A nanobody against an AbfB domain-containing protein

The target is an AbfB domain-containing protein from Actinomycetes: MAAEIDSSHIIDEASEHPLISVSQDAMWQLVPGLASSAGVSFRSVNHPDRYLRHTNYVLTPAANDGSSTFAADATFHRVAGLADPTWTSFRSHNFPDRHIRHADYVLRIDPISTASPAVDRQDATFRTGY

The starting nanobody, numbered sequentially along its chain, is: QVKLEESGGGLVQAGGSLRLSCAASERPSGSYIDAWFRQAPGAEREFVAVIGGRDGKTYYADSVKGRFTISRDNAKVTVYLQMNNLKREDTAVYFCAVMSMSKESRGWEIENYWGQGTQVTVSS

Folding the sequences together gives this model.
């Protein structure tokens, strides 16, 4: 589980990377993507040297080893939400047919598109409530 | 909606202790975490401590490890930050936060609730 939206209404949103909270007893800060500044990476608030990266299609926290492979595995692109375009989905940088989705308290990247069943698109769609 | 109210801040001498409280108006639905952040004047808000809503695991910023303890009283819906051996660098406004994630019809909604903050000032 990964993402934390911080109190960006207290800090200028235009000048700060928002934190996204996830419901696995962990908090994550969105930062510029390790492989592309056009994307984002999820940096652990609890362990700031760690990022969410996919391994066998499951997002897990891992220390940044500085490799280009790690950077690509840890980089995602915000796109219009697959179940609601006013919400957000996160497309994998190096597996662009895959998006982050929630499944049984685990985040993973799965092949999901606008043609996928509604339940799959909903599981890949996120919003911060403020 | 969840409302958070911090208390327990104040002026304290270096080496002293304070206990902050964060009372919530209700428990959030779904999965959640409780956290403390702080912000000194002119600085970015920084993470202090977090306690998991389900597993109760705690994590601390390196700068406060061994001196601060986060805890939760589920019956009172209240989170605490025990701050010992306070240093001048700990001077800041302290904010409590509750962050939750719940399934909605369109997807997953992440909700963040913040207190108004309580000032902690550590004098030499």
């Amino acid at each position: 589980m990964a993402a934390e939206i911080d109190s960006s209404h207290i800090i200028d949103e235009a000048s700060e990377h928002p934190l996204i909270s996830v419901s696995q007893d962990a908090m994550w800060q969105l930062v510029p993507g390790l492989a592309s500044s056009a994307g984002v990476s999820f940096r652990s608030v609890n362990h700031p040297d760690r990022y969410l990266r996919h391994t066998n299609y499951v997002l897990t926290p891992a220390a940044n080893d500085g490799s280009s492979t790690f950077a690509a595995d840890a980089t995602f692109h915000r796109v219009a939400g697959l179940a609601d375009p006013t919400w957000t989905s996160f497309r994998s940088h190096n597996f662009p047919d895959r998006h982050i989705r929630h499944a049984d308290y685990v985040l993973r990247i799965d092949p999901i598109s606008t043609a996928s069943p509604a339940v799959d698109r909903q599981d890949a769609t996120f919003r911060t409530g403020y | 909606q969840v409302k958070l109210e911090e208390s327990g801040g104040g002026l304290v001498q270096a080496g002293g202790s304070l206990r902050l409280s964060c009372a919530a108006s209700e428990r959030p639905s779904g999965s959640y975490i409780d956290a403390w952040f702080r912000q000194a004047p002119g600085a970015e808000r920084e993470f202090v401590a977090v306690i998991g809503g389900r597993d109760g695991k705690t994590y601390y910023a390196d700068s406060v490890k061994g001196r601060f303890t986060i805890s939760r009283d589920n019956a009172k819906v209240t989170v605490y930050l025990q701050m010992n051996n306070l240093k001048r660098e700990d001077t800041a406004v302290y904010f409590c936060a509750v962050m939750s994630m719940s399934k909605e019809s369109r997807g997953w909604e992440i909700e963040n609730y913040w207190g108004q903050g309580t000032q902690v000032t550590v004098s030499s």

Every structure and every verdict on binding here comes from prediction, not measurement.

The first step puts leucine in place of Ser31 in the binder's CDR1 and phenylalanine in place of Trp108 in CDR3. Predicted binding holds. The leucine rests against target Tyr105, which the serine only grazes. Phe108 gives up a hydrogen bond to target Asp123 but still packs against that residue, His102 and Phe126, so a smaller ring appears to serve. The starting design remains the parent sequence.

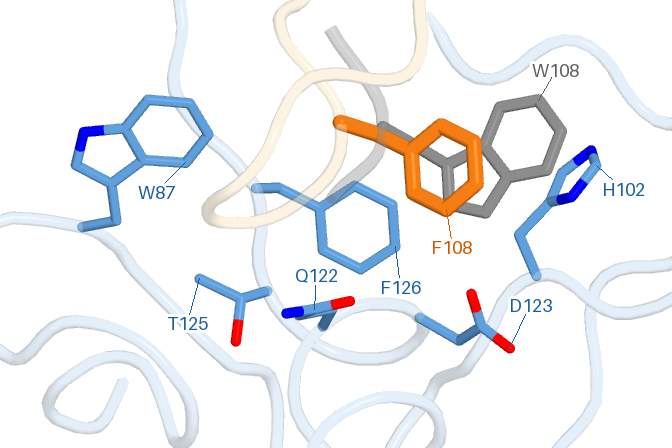
Phenylalanine (orange) in place of Trp108 (gray), with target residues in blue, including His102, Asp123 and Phe126. In every panel, a dashed line is a polar contact in that particular model; the discussion ignores those that don't recur across predictions.

If you put arginine in place of Asp55 in CDR2 and asparagine in place of Ser105 in CDR3, predicted binding stays put. Arg55 gains a salt bridge to target Glu16, without evident net benefit. Position 105 keeps its hydrogen bond to target Gln122, a backbone contact.

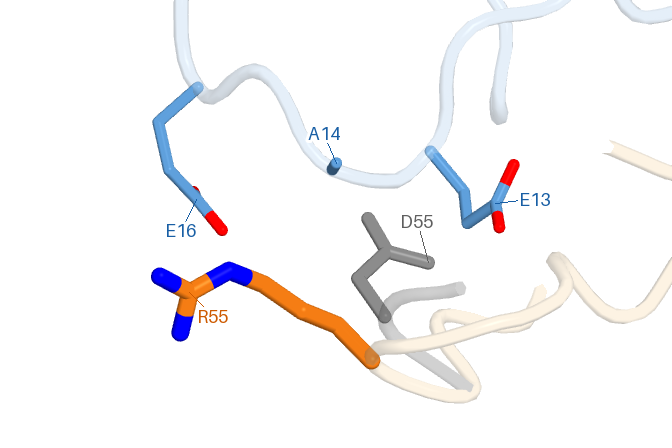
Arginine in place of Asp55 near target Glu16, with the old binder laid onto the new pose.

Lysine in place of Arg54 in CDR2 makes for an essentially unchanged binder in the prediction. The arginine only brushes target Tyr105 and the lysine finds no lasting partner, so in this pose there seems little to lose.

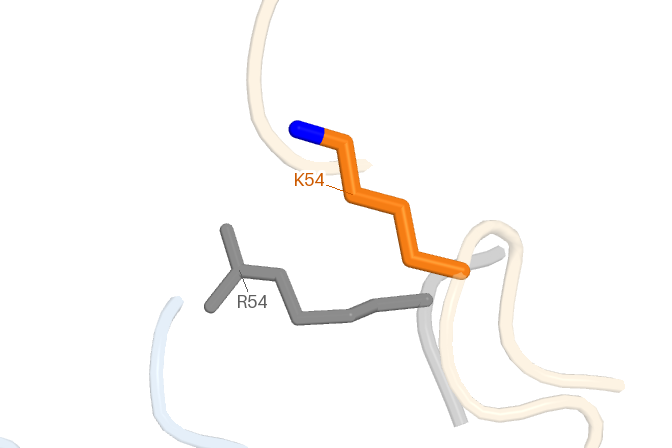
Lysine in place of Arg54, with the old binder laid onto the new pose and no target residue near enough to draw.

In the variant with phenylalanine in place of Ser31 and valine in place of Gly107, the computed bond with the target is far weaker than in the parent sequence. No reliable pose emerges. Gly107 in CDR3 lies close to target Trp87, Gln122 and Thr125, where a branched side chain may not fit, but either mutation could be responsible.

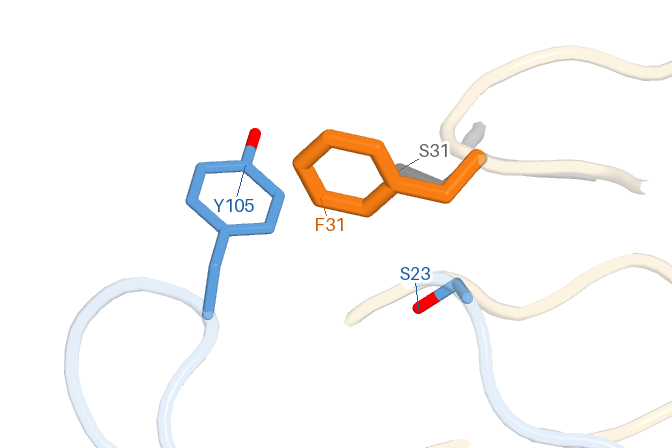
Phenylalanine in place of Ser31, laid onto the earlier pose near target Ser23 and Tyr105.

With tyrosine in place of Ile110 in CDR3, the binder's predicted hold on the target tightens. The isoleucine makes only backbone hydrogen bonds, to target Arg127 and Gly129. In a shifted pose the tyrosine keeps both, packs against target His102 and Phe126, and hydrogen bonds to that histidine. A ring tipped with a hydroxyl seems well suited to this partly aromatic, partly polar patch. The variant becomes the parent sequence.

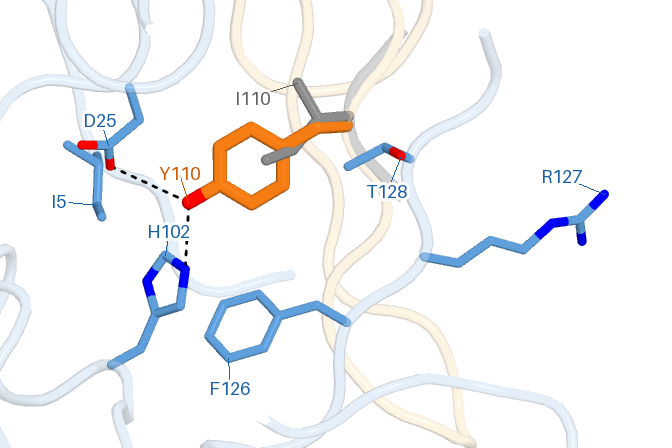
Tyrosine in place of Ile110 near target His102 and Phe126, with the old binder laid onto the new pose.

Modelled binding with threonine in place of Val50 and leucine in place of Ile51, both in CDR2, holds. Position 50 trades a glancing contact with target Ser23 for packing against Met27, while position 51 has no steady partner before or after. Both mutations roughly preserve size, and neither is kept.

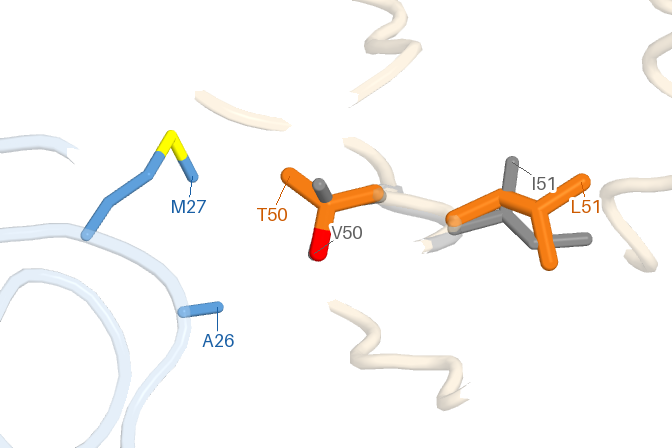
Threonine in place of Val50 and leucine in place of Ile51 near target Ala26 and Met27, with the old binder laid onto the new pose.

If you put aspartate in place of Tyr59 in CDR2 and tyrosine in place of Trp108, predicted binding goes up. The pose shifts, and position 59, previously without a partner, just reaches target Gln24, Asn46 and His47. Tyr108 keeps the packing against target His102 and Asp123 and the backbone bonds to Thr125 and Arg127, but loses the Phe126 contact and the hydrogen bond to Asp123. These contacts do not show which mutation helps. Both enter the parent sequence.

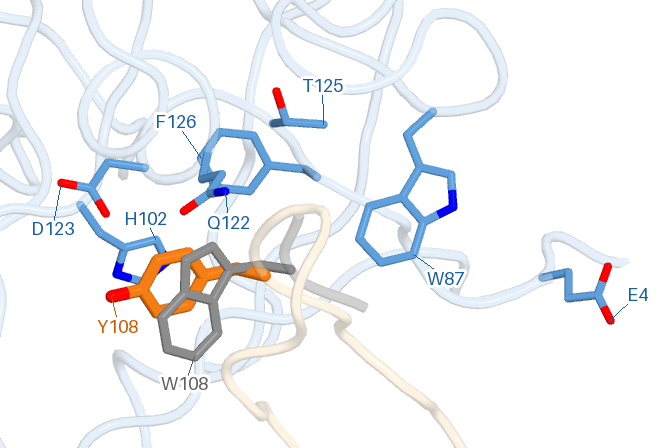
Tyrosine in place of Trp108 near target His102, Asp123 and Thr125.

Tyrosine in place of Ser31 and tryptophan in place of Met101 make for a far worse predicted binder. In the parent sequence Ser31 lies against target Asp12, and Met101 of CDR3 against target His102. Both contacts vanish as the binder moves, suggesting that at least one ring is too bulky for its site.

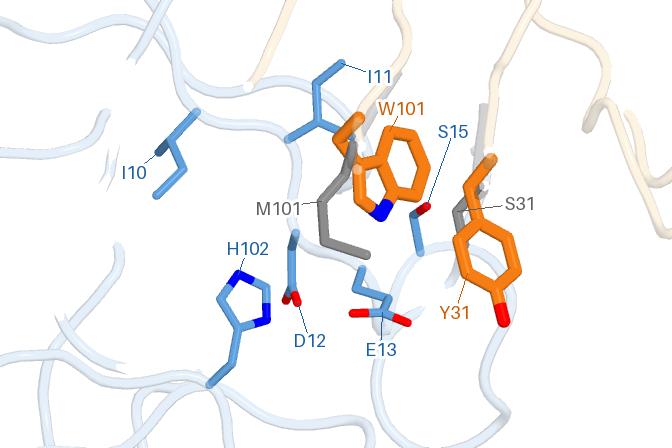
Tyrosine in place of Ser31 and tryptophan in place of Met101, with target Ile10, Asp12 and His102.

In the variant with aspartate in place of Ser100 in CDR3, the computed bond is much weaker than in the parent sequence. The serine has no steady contact with the target and the variant cannot be placed reliably, so contacts offer no explanation. The new charge may disturb the shape of the loop.

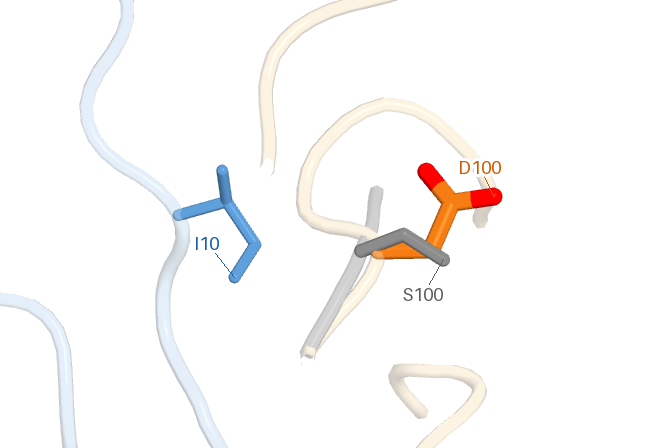
Aspartate in place of Ser100, laid onto the earlier pose near target Ile10.

With leucine in place of Gly52 in CDR2, the predicted hold tightens. The glycine has no lasting contact, and the leucine only skims target Ala26. So light a touch hardly explains the gain, though the side chain may fill space or steady the loop. The mutation joins the parent sequence.

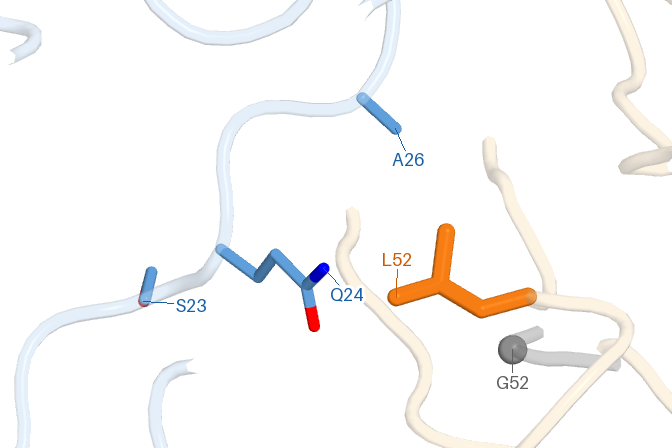
Leucine in place of Gly52 near target Ser23, Gln24 and Ala26.

Predicted binding with glutamine in place of Tyr108 worsens sharply. The backbone bonds and the contact with target His102 survive, but packing moves from target Asp123 to Phe126, and binder Tyr110 loses its hydrogen bond to His102. A flexible amide apparently cannot stand in for a broad, rigid ring.

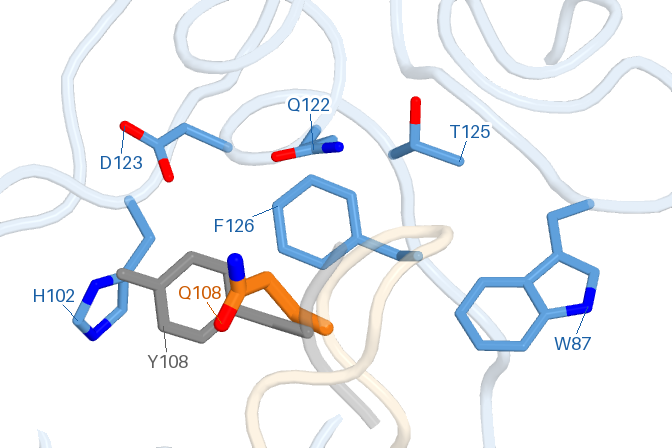
Glutamine in place of Tyr108 near target His102, Asp123 and Phe126.

If you put tyrosine in place of Asp59 and histidine in place of Glu109, predicted binding goes down. In the parent sequence Asp59 now hydrogen bonds to target Asn46 and His47, whereas the tyrosine merely leans on Gln24. His109 in CDR3 touches target Trp87 and Arg127 but lacks the glutamate's salt bridge to that arginine. The bridge from binder Lys103 to target Asp123 also breaks. Any of these polar losses could contribute.

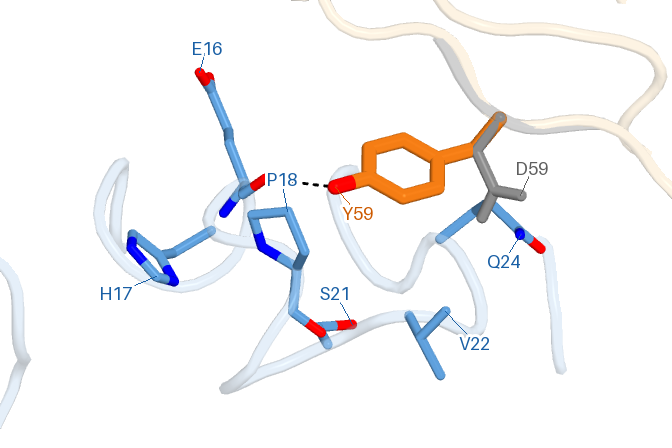
Tyrosine in place of Asp59 near target Gln24, with the old binder laid onto the new pose.

Lysine in place of Arg54, together with tyrosine in place of Asp59, makes for a much worse binder in the prediction. The hydrogen bonds of Asp59 are lost again. Arg54 by now packs against target Asp12 and forms a salt bridge with it, and lysine does neither despite its equal charge. The lysine mutation is harmless in the earlier step, where no such bridge exists; here its share of the loss cannot be separated.

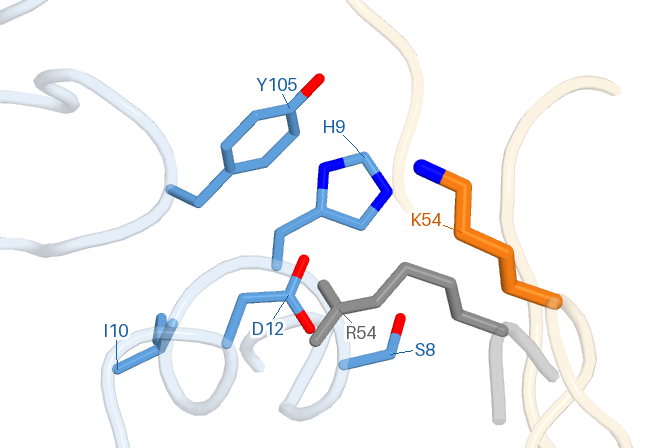
Lysine in place of Arg54, with target Ile10, Asp12 and Tyr105.

In the variant with serine in place of Tyr108, the modelled bond is far weaker than in the parent sequence. Serine keeps the backbone bonds and hydrogen bonds to target His102, but packing against His102 and Asp123 disappears, as does the bond from binder Tyr110 to the histidine. As with glutamine, a polar group seems a poor exchange for a ring.

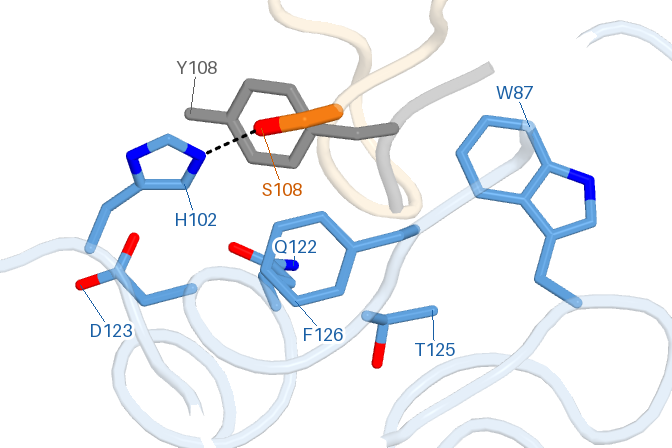
Serine in place of Tyr108 near target His102, Asp123 and Phe126.

With alanine in place of Gly107 and phenylalanine in place of Tyr110, the predicted hold loosens greatly. The alanine presses on target Trp87 and Thr125, which the glycine only grazes. Lacking a hydroxyl, Phe110 loses the bond to target His102 and moves from Ser8 and Phe126 to Ile5, His9 and Ile10. Binder Phe37 also leaves target Met27. Crowding, the missing hydroxyl or both may be the cause.

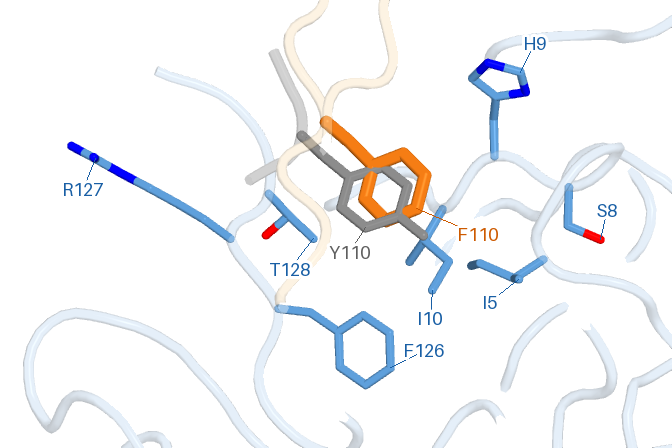
Phenylalanine in place of Tyr110, with target Ile5, His9, Ile10 and Phe126.

Computed binding with valine in place of Arg54 and tyrosine in place of Glu104 worsens severely. Position 104 in CDR3 lies against target Trp87 either way, but the short, neutral valine cannot keep the salt bridge to target Asp12. Binder Asp59 also loses its bond to target Asn46. The contacts point toward position 54, although this step does not isolate it.

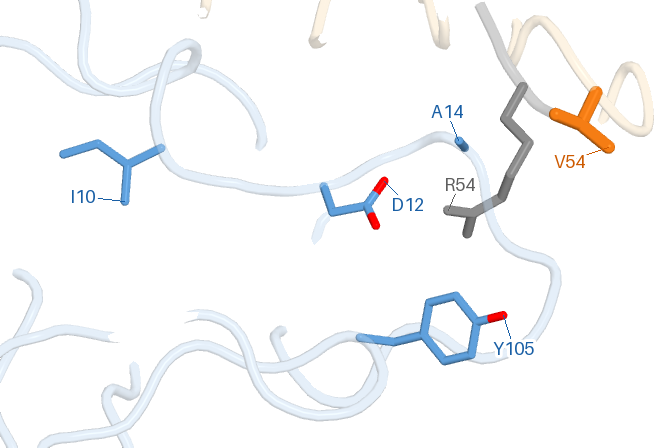
Valine in place of Arg54, with target Ile10, Asp12 and Ala14.

If you put tyrosine in place of Asp59 and leucine in place of Tyr110, predicted binding goes down steeply. Tyr59 trades hydrogen bonds to target Asn46 and His47 for local packing and a bond to the backbone of Ser23. Leu110 keeps its backbone bonds but rests on target Thr128, giving up Ser8, His102 and Phe126. The new contacts apparently do not make up for the old.

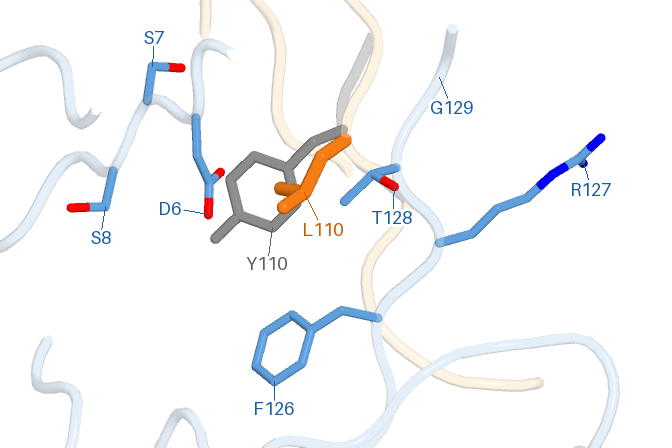
Leucine in place of Tyr110, with target Ser8, Phe126 and Thr128.

The best design carries Leu52, Asp59, Tyr108 and Tyr110, and is predicted to bind far better than the starting nanobody, with a confidently modelled interface: QVKLEESGGGLVQAGGSLRLSCAASERPSGSYIDAWFRQAPGAEREFVAVILGRDGKTDYADSVKGRFTISRDNAKVTVYLQMNNLKREDTAVYFCAVMSMSKESRGYEYENYWGQGTQVTVSS

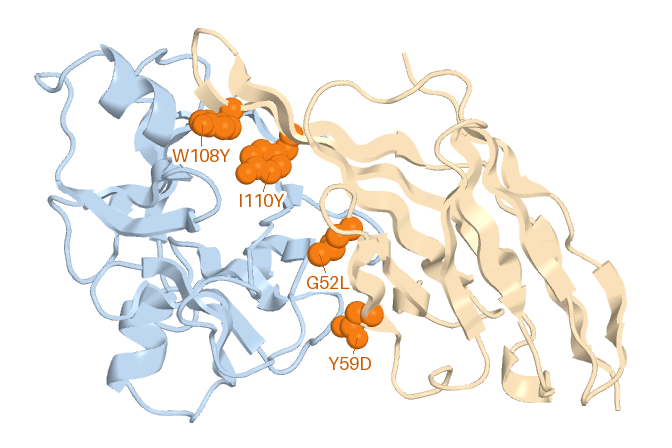
The final complex, with the target pale blue, the binder pale orange and the side chains that differ from the start as orange spheres.

The predictions favor a CDR3 that pairs its backbone with target Thr125, Arg127 and Gly129 and presents two rings to His102: an aromatic residue at 108 and a tyrosine at 110. Around them, binder Lys103, Arg106 and Glu109 meet opposite charges on target Asp123, Asp84 and Arg127, while hydrophobic binder residues Ile33, Phe37, Phe47, Val50 and Met99 surround target Met27. In CDR2 the predictions favor leucine at 52, arginine at 54 for target Asp12, and aspartate at 59 for target Asn46 and His47. They disfavor polar side chains without a ring at 108 and aspartate at 100. On the weaker evidence of paired mutations, they also argue against enlarging Gly107, placing large rings at 31 or 101, and replacing Arg54, Asp59, Glu109 or Tyr110.